Substitutions in an antibody Fv modelled against an Azospirillum DUF882 protein

The starting design is an antibody Fv that sits against a DUF882 domain-containing protein from Azospirillum, mainly through its heavy-chain loops. All structures and outcomes here come from computational prediction, and none is measured in the laboratory.

Target sequence: MDQPAAAALTRRGIFGLGAAVAVGVCDSRSAAAWEPAPERTLRIYNCLTGESFDGIYWAEGRPVAEAMARIDWVLRDHRSDDCHRIDLALLNRLSEMQEKLDSQHPFEVLSAFRSQETNRRVKGAATGSLHLQGRAVDLRLQGRRAVDLYRCALSFGDGGAGCYAKRNFVHVDTGPTRRWMGA

Starting design: VH: EVQLVQSGAEVKKPGASVKVSCKASGYTFDFYFMHWVRQAPGQGLEWIGGIMIAIEDAYYRRKFQGRVTMTADTSTSTVYMELSSLRSEDTAVYYCARPDSESGGPWSRLGYWGQGTLVTVSS VL: DVQVTQSPSSLSASVGDRVTITCRSSQSVLTSDGKNRLSWYLHKPGKAPQLLIYDASTRASGVPDRFSGSGSGTDFTLTISSLQPEDFATYYCLQRQGPQGTFGQGTKVEIK

In silico complex, binder last:
């Protein structure tokens, strides 16, 4: 139904970062610490459940706990409702891709975390799939071809990426660097 | 022009299984979900489940969990629904239905329907 | 499970009458993109169901403008502004909650 996490997630202003923490090198931290830390955002929509997240998941140099919990829920296994922590490196890659593609549409997620049962049922899924570890996502984007998403993923140089142009989706993961074109 | 053509009527005995097919044409088969809906005599419409064709992942209404299996054959653009351990109350017309949207939008907007397949379960 | 209740279960009306059918969902169907994921279908004996209205208020292609939908959240209405002889049918709402779909029980419209 509705996405309460989007309503609960506010953009944290970093201009309010105040307290310098003395850790033995206060002068160096004070001199550099007032540069605003970048915020990271993500927009995702789960195709199976209709649930979504749109907001800031990283602010003030750390993950936003409520956002991470919501993302884990949106990207959970649909058969078991089991949640798994989604790899932060994966979220960072998706956020980077979303910025580079310059689209206001959410990534449409076909699959993310999978239980063992779900993984056995998905066509072509590997026994040791990174979906089992919360390190992979299958996605598409309105208005863009799978090959465009694939090229975007490749531009970052690492991780696994697979393009399924006929099926209109891309696999992205944080495992070993590898590339493929699927059927 | 989108077409969904279903297999013919079936007569089955209690305890048997039935597999109904739905052959799709006129669109890119792998881009869309496919749903199954039934209507028993004198009853309303009942959603059974759906399948995400792109990754062949199916999702069922809880009352059918364990008795229904949905599969797809992308080489023939055909979806199958198999219902096992048939009972007399499974007598119904079974429809396949496709959503209007290809982008992975909500499953609720079923714009294209097959002609229906009557399955009769009788002793 | 989400409960979806239509009212009335049946009605009789004359050609030209304004007909109103309601649908109530036990949970809101409003999504984050501002759409209410509720649709209306017409079903005649021996024929496949026909989509009339989606996203609560948008008419499907080819549907006469006498059909309109309204409502938000949990309460929805289908209106037929001037009933025609071909509108004899059973009408269903369908709502989505997560991966599950639930039809209302139906409203049979009989024309006298």
């Amino acid at each position: 139904m509705d996405q309460p996490a989007a309503a609960a997630l506010t953009r944290r202003g970093i201009f309010g970062l105040g307290a310098a923490v003395a850790v033995g090198v206060c002068d160096s931290r004070s001199a550099a610490a007032w540069e605003p830390a970048p915020e990271r955002t993500l927009r995702i929509y789960n195709c199976l459940t209709g649930e979504s997240f749109d907001g800031i998941y990283w602010a003030e140099g750390r993950p936003v706990a409520e956002a991470m919990a919501r993302i884990d829920w949106v990207l959970r296994d649909h058969r078991s409702d089991d949640c798994h922590r989604i790899d932060l490196a994966l979220l960072n890659r998706l956020s980077e891709m979303q910025e580079k593609l310059d689209s206001q549409h959410p990534f449409e997620v076909l699959s993310a975390f999978r239980s063992q049962e779900t993984n056995r049922r998905v066509k072509g899924a590997a026994t040791g799939s990174l979906h089992l570890q919360g390190r992979a996502v299958d996605l598409r984007l309105q208005g863009r071809r799978a090959v465009d998403l694939y090229r975007c993923a490749l531009s970052f140089g690492d991780g696994g990426a697979g393009c399924y142009a006929k099926r209109n989706f891309v696999h992205v993961d944080t495992g070993p660097t590898r590339r493929w074109m699927g059927a | 022009e989108v077409q969904l053509v279903q297999s013919g009527a079936e007569v089955k005995k209690p305890g048997a299984s039935v597999k109904v097919s739905c052959k799709a044409s006129g669109y890119t088969f792998d881009f869309y979900f496919m749903h199954w809906v039934r209507q028993a005599p004198g009853q309303g419409l009942e959603w059974i489940g759906g399948i995400m064709i792109a990754i062949e992942d199916a999702y069922y209404r809880r009352k059918f969990q364990g008795r229904v299996t949905m599969t797809a054959d992308t080489s023939t653009s055909t979806v199958y629904m198999e219902l096992s351990s048939l009972r007399s109350e499974d007598t119904a017309v079974y429809y396949c239905a496709r959503p209007d949207s290809e982008s992975g939008g909500p499953w609720s907007r079923l714009g294209y329907w097959g002609q229906g397949t009557l399955v009769t379960v009788s002793s | 499970d989400v409960q979806v209740t239509q009212s009335p279960s049946s009605l009789s009306a004359s050609v030209g009458d304004r007909v109103t059918i309601t649908c109530r969902s036990s949970q809101s169907v409003l999504t984050s993109d501002g759409k209410n994921r509720l649709s209306w279908y017409l079903h005649k004996p021996g024929k496949a169901p026909q989509l009339l209205i989606y996203d609560a208020s948008t008419r499907a292609s080819g549907v006469p403008d006498r059909f309109s939908g309204s409502g938000s959240g949990t309460d929805f209405t289908l209106t037929i502004s001037s009933l025609q002889p071909e509108d004899f049918a059973t009408y269903y709402c369908l709502q989505r909650q997560g991966p599950q779909g639930t039809f209302g029980q139906g409203t049979k419209v009989e024309i006298k």

Residues are numbered sequentially along each chain. In the first heavy-chain loop, Asp30 and Phe31 meet target Arg140, Lys166, Arg167 and Asn168. The second loop rests Met52 and Ile55 on hydrophobic target residues (Leu48, Leu110 and Phe169) and reaches target His78 and Arg79. The third lies by target Leu48, Glu108 and Arg140, while the light chain touches target Thr49 and Ser52.

Round 1 changes heavy-chain aspartate 57 to serine. The aspartate hydrogen-bonds to target His78 and forms a salt bridge with target Arg79. The calculation is indifferent, and the starting design stays. Serine only grazes those residues, and heavy-chain Tyr59 leaves target His78. A new backbone hydrogen bond from heavy-chain Gly104 to target Tyr45 may offset these losses.

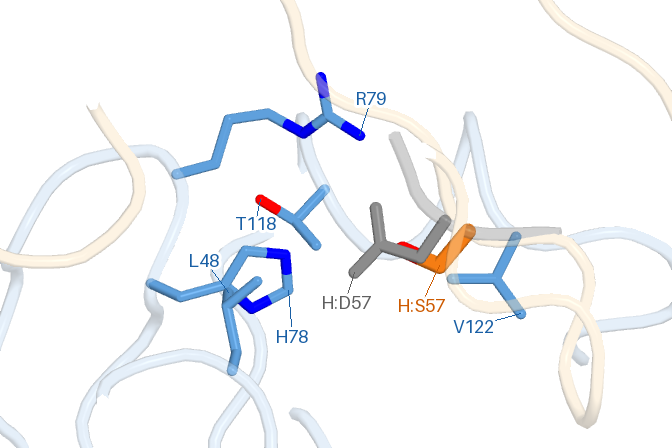
Heavy-chain aspartate 57 (gray) to serine (orange), with target residues including His78 and Arg79 in blue. Throughout, dashed lines are the polar contacts of just the one model drawn; the text follows the consensus of the predictions, so the two can differ.

Round 2 combines heavy-chain glycine 104 to lysine with light-chain leucine 30 to glutamine. The glycine lightly brushes target Tyr45, Cys47, Glu108 and Arg140, and the leucine has no stable contact. Neither favored nor disfavored, the pair is set aside. The lysine only skims target Tyr45 and the glutamine stays unengaged, so neither appears to add much.

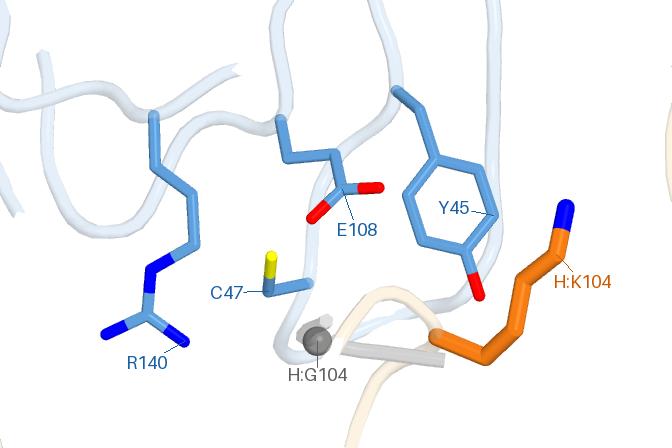
Heavy-chain glycine 104 to lysine, near target Tyr45, Cys47, Glu108 and Arg140.

Round 3 tests heavy-chain alanine 58 to glutamate and light-chain serine 28 to valine. The alanine backbone hydrogen-bonds to target Arg79, while the serine has no lasting target partner. The calculation shows no preference, and neither is kept. Glutamate makes the same backbone bond without forming a salt bridge, and valine gains no contact.

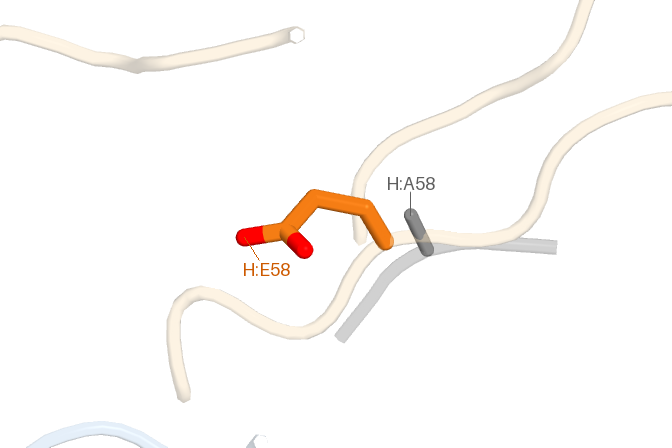
Heavy-chain alanine 58 to glutamate, with no target residue near enough to draw.

Round 4 changes heavy-chain aspartate 57 to leucine and light-chain proline 99 to glycine. The aspartate engages target His78 and Arg79, and the proline rests on target Thr49. This variant is disfavored. Leucine lies against target Arg79, Thr118 and Val122 but cannot make the polar bonds, and glycine retains little contact. Since serine is tolerated at heavy-chain position 57, losing those bonds is probably not the whole explanation.

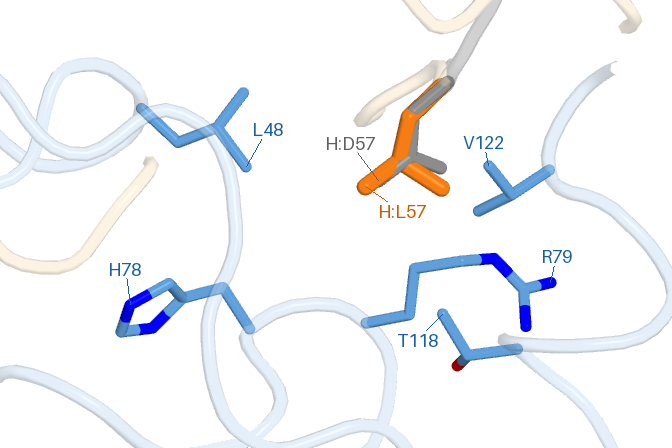
Heavy-chain aspartate 57 to leucine, among target His78, Arg79, Thr118 and Val122.

Round 5 changes heavy-chain proline 106 to glycine, at a site in marginal contact with target Tyr45. The calculation favors it, making this the best design so far. The glycine has no persistent contact, but the heavy-chain Gly104 backbone now hydrogen-bonds to target Glu108, and light-chain Arg96 to the backbone of target Leu48. Removing the rigid proline ring plausibly lets the loop and its neighbors settle.

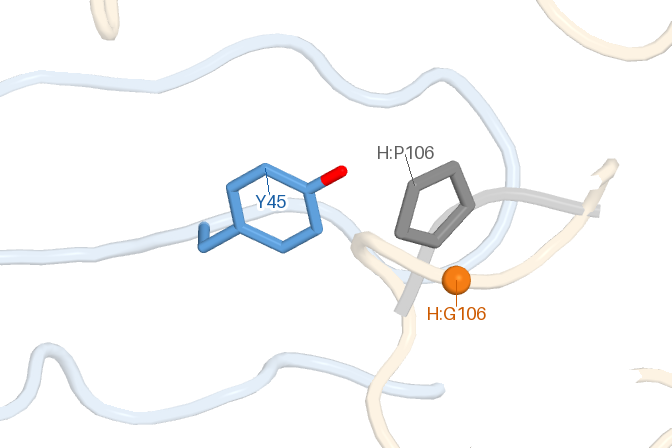
Heavy-chain proline 106 to glycine, beside target Tyr45.

Round 6 makes two heavy-chain substitutions, alanine 58 to threonine and serine 103 to leucine. The alanine now only brushes target His78 and Arg79, and the serine hydrogen-bonds to target Glu108. The pair is strongly favored and carried forward. Threonine bonds to target Arg79 through both backbone and side chain, and leucine nestles against target Cys47 and Leu110. Heavy-chain Glu102 gains a salt bridge with target Arg140, although heavy-chain Phe31 and Gly104 lose their backbone bonds. The added hydroxyl, the hydrophobic contact or both could be responsible.

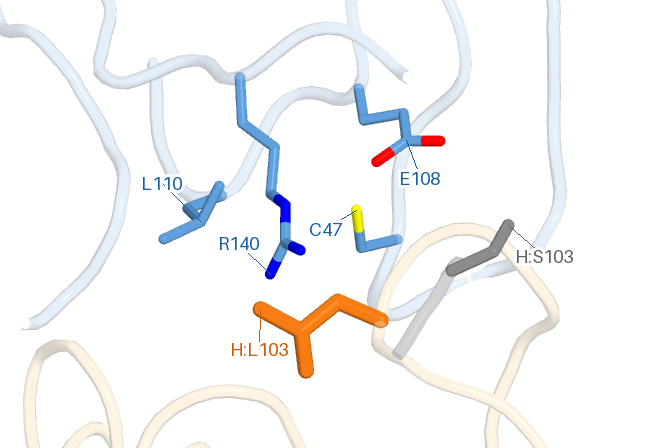
Heavy-chain serine 103 to leucine, with target Cys47, Glu108, Leu110 and Arg140.

Round 7 changes heavy-chain aspartate 57 to glutamate. Here the aspartate bonds to target His78 and Arg79 and also touches target Val122. The substitution is disfavored. Glutamate keeps the polar bonds but loses the valine contact, and the backbone bond between heavy-chain Ile55 and target Lys123 disappears. The longer side chain may nudge the loop out of register.

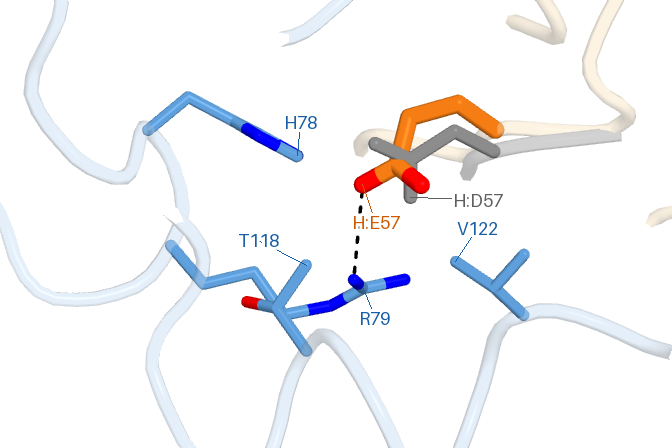
Heavy-chain aspartate 57 to glutamate, near target His78, Arg79 and Val122.

Round 8 changes heavy-chain alanine 54 to serine, where the backbone hydrogen-bonds to target Arg167. The calculation strongly disfavors it. That bond persists, while heavy-chain Met52 gains contact with target Leu48 and heavy-chain Asp57 fits less closely against target His78. These shifts do not explain so large an effect, though a hydroxyl may be unwelcome near hydrophobic target residues.

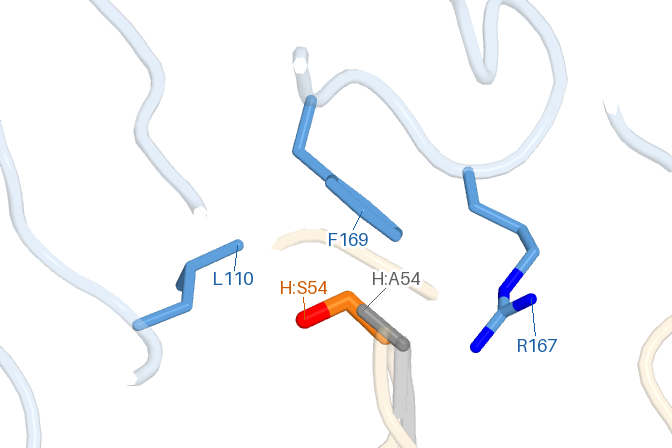
Heavy-chain alanine 54 to serine, with target Leu110, Arg167 and Phe169.

Round 9 pairs heavy-chain phenylalanine 31 to threonine with heavy-chain glutamate 56 to glycine. The phenylalanine lies against target Arg167 and Asn168, and the glutamate against target Lys123. Favored by the calculation, this becomes the best design so far. Threonine keeps those contacts and adds a backbone bond to target Arg140, while glycine only grazes target Arg121. Heavy-chain Glu102 trades its salt bridge for hydrogen bonds to target Arg140 and Asn168, and heavy-chain Leu103 leaves target Cys47 and Leu110. A smaller residue may suit the polar patch around target Asn168, but the two effects cannot be separated.

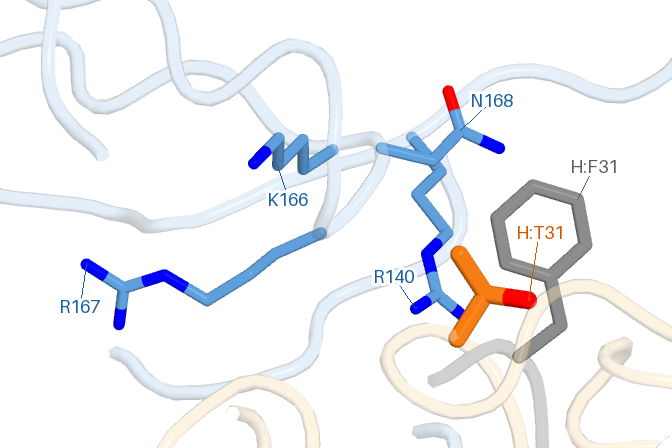
Heavy-chain phenylalanine 31 to threonine, beside target Arg140, Arg167 and Asn168.

Round 10 tests heavy-chain aspartate 57 to asparagine and heavy-chain leucine 103 to arginine. The aspartate holds target His78 and Arg79, and the leucine now touches target Glu108 and Gln142. The combination is strongly disfavored. Arginine forms a salt bridge with target Glu108, but the uncharged asparagine loses both partners, and backbone bonds from heavy-chain Ile55 and Gly104 vanish. The new charge pair apparently cannot repay disruption across both loops.

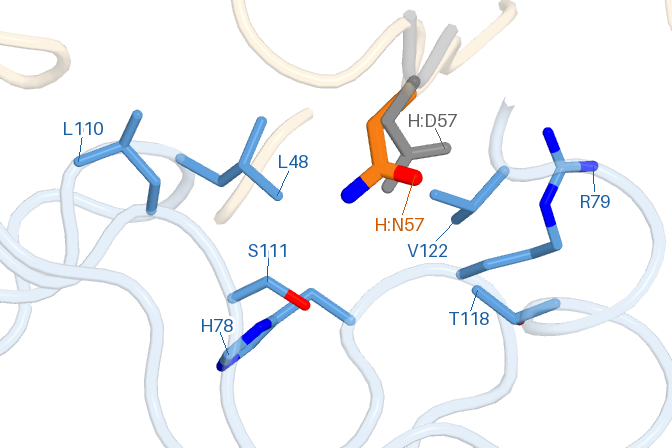
Heavy-chain aspartate 57 to asparagine, with target His78, Arg79, Leu110, Ser111 and Val122.

Round 11 changes heavy-chain glycine 104 to aspartate. The glycine backbone hydrogen-bonds to target Glu108. The calculation disfavors the change. Aspartate leans on target Tyr45 and moves its backbone bond there, possibly because its negative charge is repelled by target Glu108.

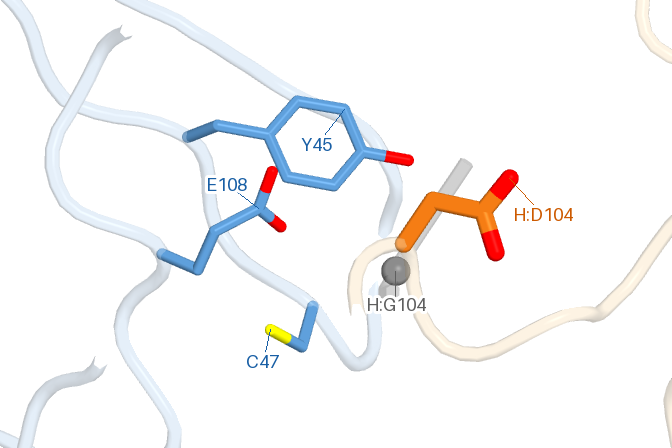
Heavy-chain glycine 104 to aspartate, near target Tyr45, Cys47 and Glu108.

Round 12 changes light-chain arginine 96 to lysine. The arginine hydrogen-bonds to the backbones of target Cys47 and Leu48. Lysine is disfavored. It reaches only target Leu48, and light-chain Pro99 loses contact with target Thr49. The charge is unchanged, so arginine's reach and broad, hydrogen-bonding guanidinium group probably matter.

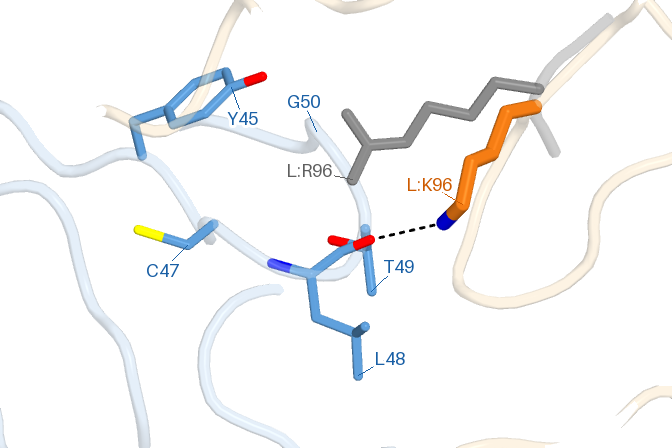
Light-chain arginine 96 to lysine, beside target Cys47, Leu48 and Thr49.

Round 13 changes heavy-chain glycine 104 to valine, at the backbone link to target Glu108. The result is strongly disfavored. The link survives and valine touches target Tyr45, but light-chain Arg37 loses its hydrogen bond to that tyrosine. Branching close to the backbone may crowd or strain the loop in a way that flexible lysine, tolerated in an earlier design, does not.

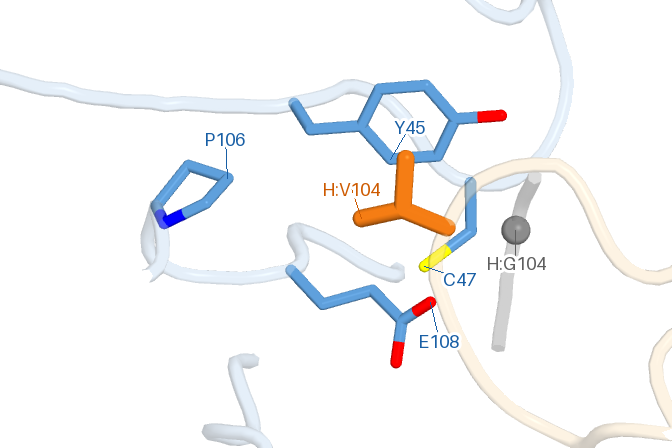
Heavy-chain glycine 104 to valine, with target Tyr45, Cys47 and Glu108.

Round 14 combines heavy-chain isoleucine 55 to tyrosine with light-chain aspartate 33 to serine. The isoleucine sits on target Leu110 and Phe169 and shares a backbone bond with target Lys123, while the aspartate touches target Tyr45. The calculation strongly disfavors the pair. The Fv cannot be placed reliably, so new contacts are unknown. Tyrosine may be too bulky, but either substitution could be responsible.

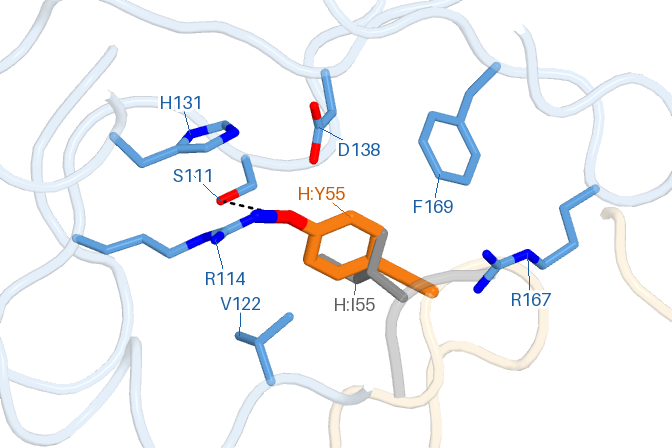
Heavy-chain isoleucine 55 to tyrosine, near target Val122, Asp138, Arg167 and Phe169.

Round 15 changes heavy-chain aspartate 30 to glycine and heavy-chain tryptophan 107 to aspartate. Asp30 lies against target Lys166 and Arg167, and the tryptophan skims target Cys47 and Leu48. This variant is strongly disfavored. Both new residues make only faint contact, and heavy-chain Glu102 and Gly104 lose bonds to target Asn168 and Glu108, respectively. Removing an acid from a basic patch may contribute, as may losing an aromatic support for the third loop.

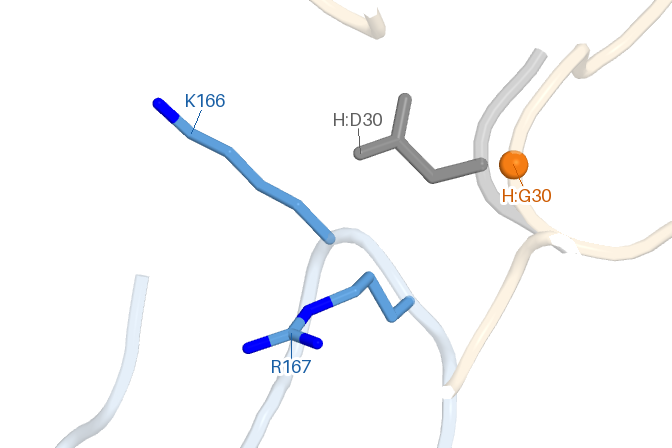
Heavy-chain aspartate 30 to glycine, beside target Lys166 and Arg167.

Round 16 tests heavy-chain alanine 54 to tryptophan and light-chain aspartate 33 to phenylalanine. The alanine backbone bonds to target Arg167, and the aspartate rests on target Tyr45. Together they are strongly disfavored. No dependable arrangement of the complex emerges, perhaps because one or both large rings lack room.

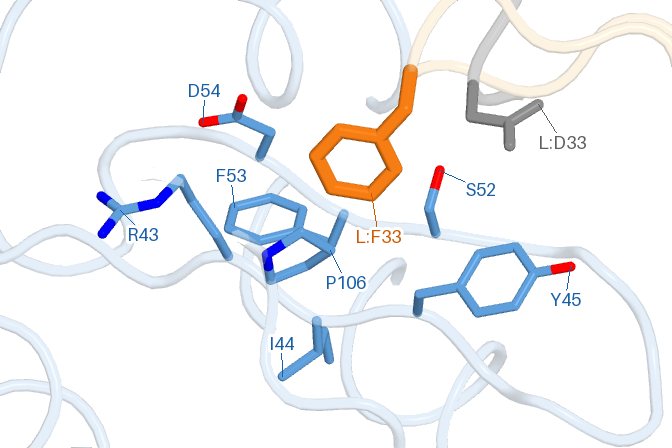
Light-chain aspartate 33 to phenylalanine, with target Arg43, Tyr45 and Ser52.

The best design overall comes from round 9 and is strongly favored over the start, with a confidently predicted interface. Its substitutions are all in the heavy chain: phenylalanine 31 to threonine, glutamate 56 to glycine, alanine 58 to threonine, serine 103 to leucine and proline 106 to glycine.

Final design: VH: EVQLVQSGAEVKKPGASVKVSCKASGYTFDTYFMHWVRQAPGQGLEWIGGIMIAIGDTYYRRKFQGRVTMTADTSTSTVYMELSSLRSEDTAVYYCARPDSELGGGWSRLGYWGQGTLVTVSS VL: DVQVTQSPSSLSASVGDRVTITCRSSQSVLTSDGKNRLSWYLHKPGKAPQLLIYDASTRASGVPDRFSGSGSGTDFTLTISSLQPEDFATYYCLQRQGPQGTFGQGTKVEIK

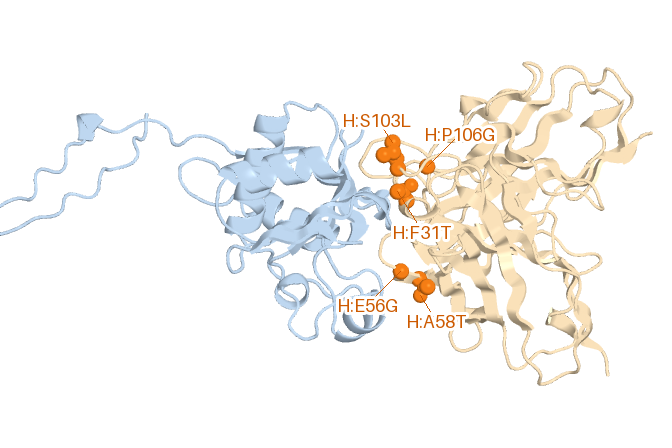
The whole final complex, with the target pale blue, the Fv pale orange and side chains that differ from the start as orange spheres.

Against this target, the predictions favor a closely fitted second heavy-chain loop. It has a small Ala54, hydrophobic Met52 and Ile55 over target Leu48, Leu110 and Phe169, and short polar Asp57 and Thr58 facing target His78 and Arg79. In the first heavy-chain loop, acidic Asp30 and compact Thr31 meet the basic patch around target Arg167. The third does best with glycines at 104 and 106, alongside Glu102 and Leu103 near target Arg140 and Glu108. Heavy-chain Thr58 with Leu103, and Thr31 with Gly56, are supported only as pairs. In the light chain, arginine is preferred at 96 for bonding to the target backbone, while Asp33 and Arg37 engage target Tyr45.

The predictions argue against serine at heavy-chain 54, valine or aspartate at heavy-chain 104 and, less certainly, large aromatics at heavy-chain 54 or 55. Even substitutions that preserve charge, at heavy-chain 57 and light-chain 96, are disfavored, which suggests that this surface needs side chains of matching length and shape as well as charge.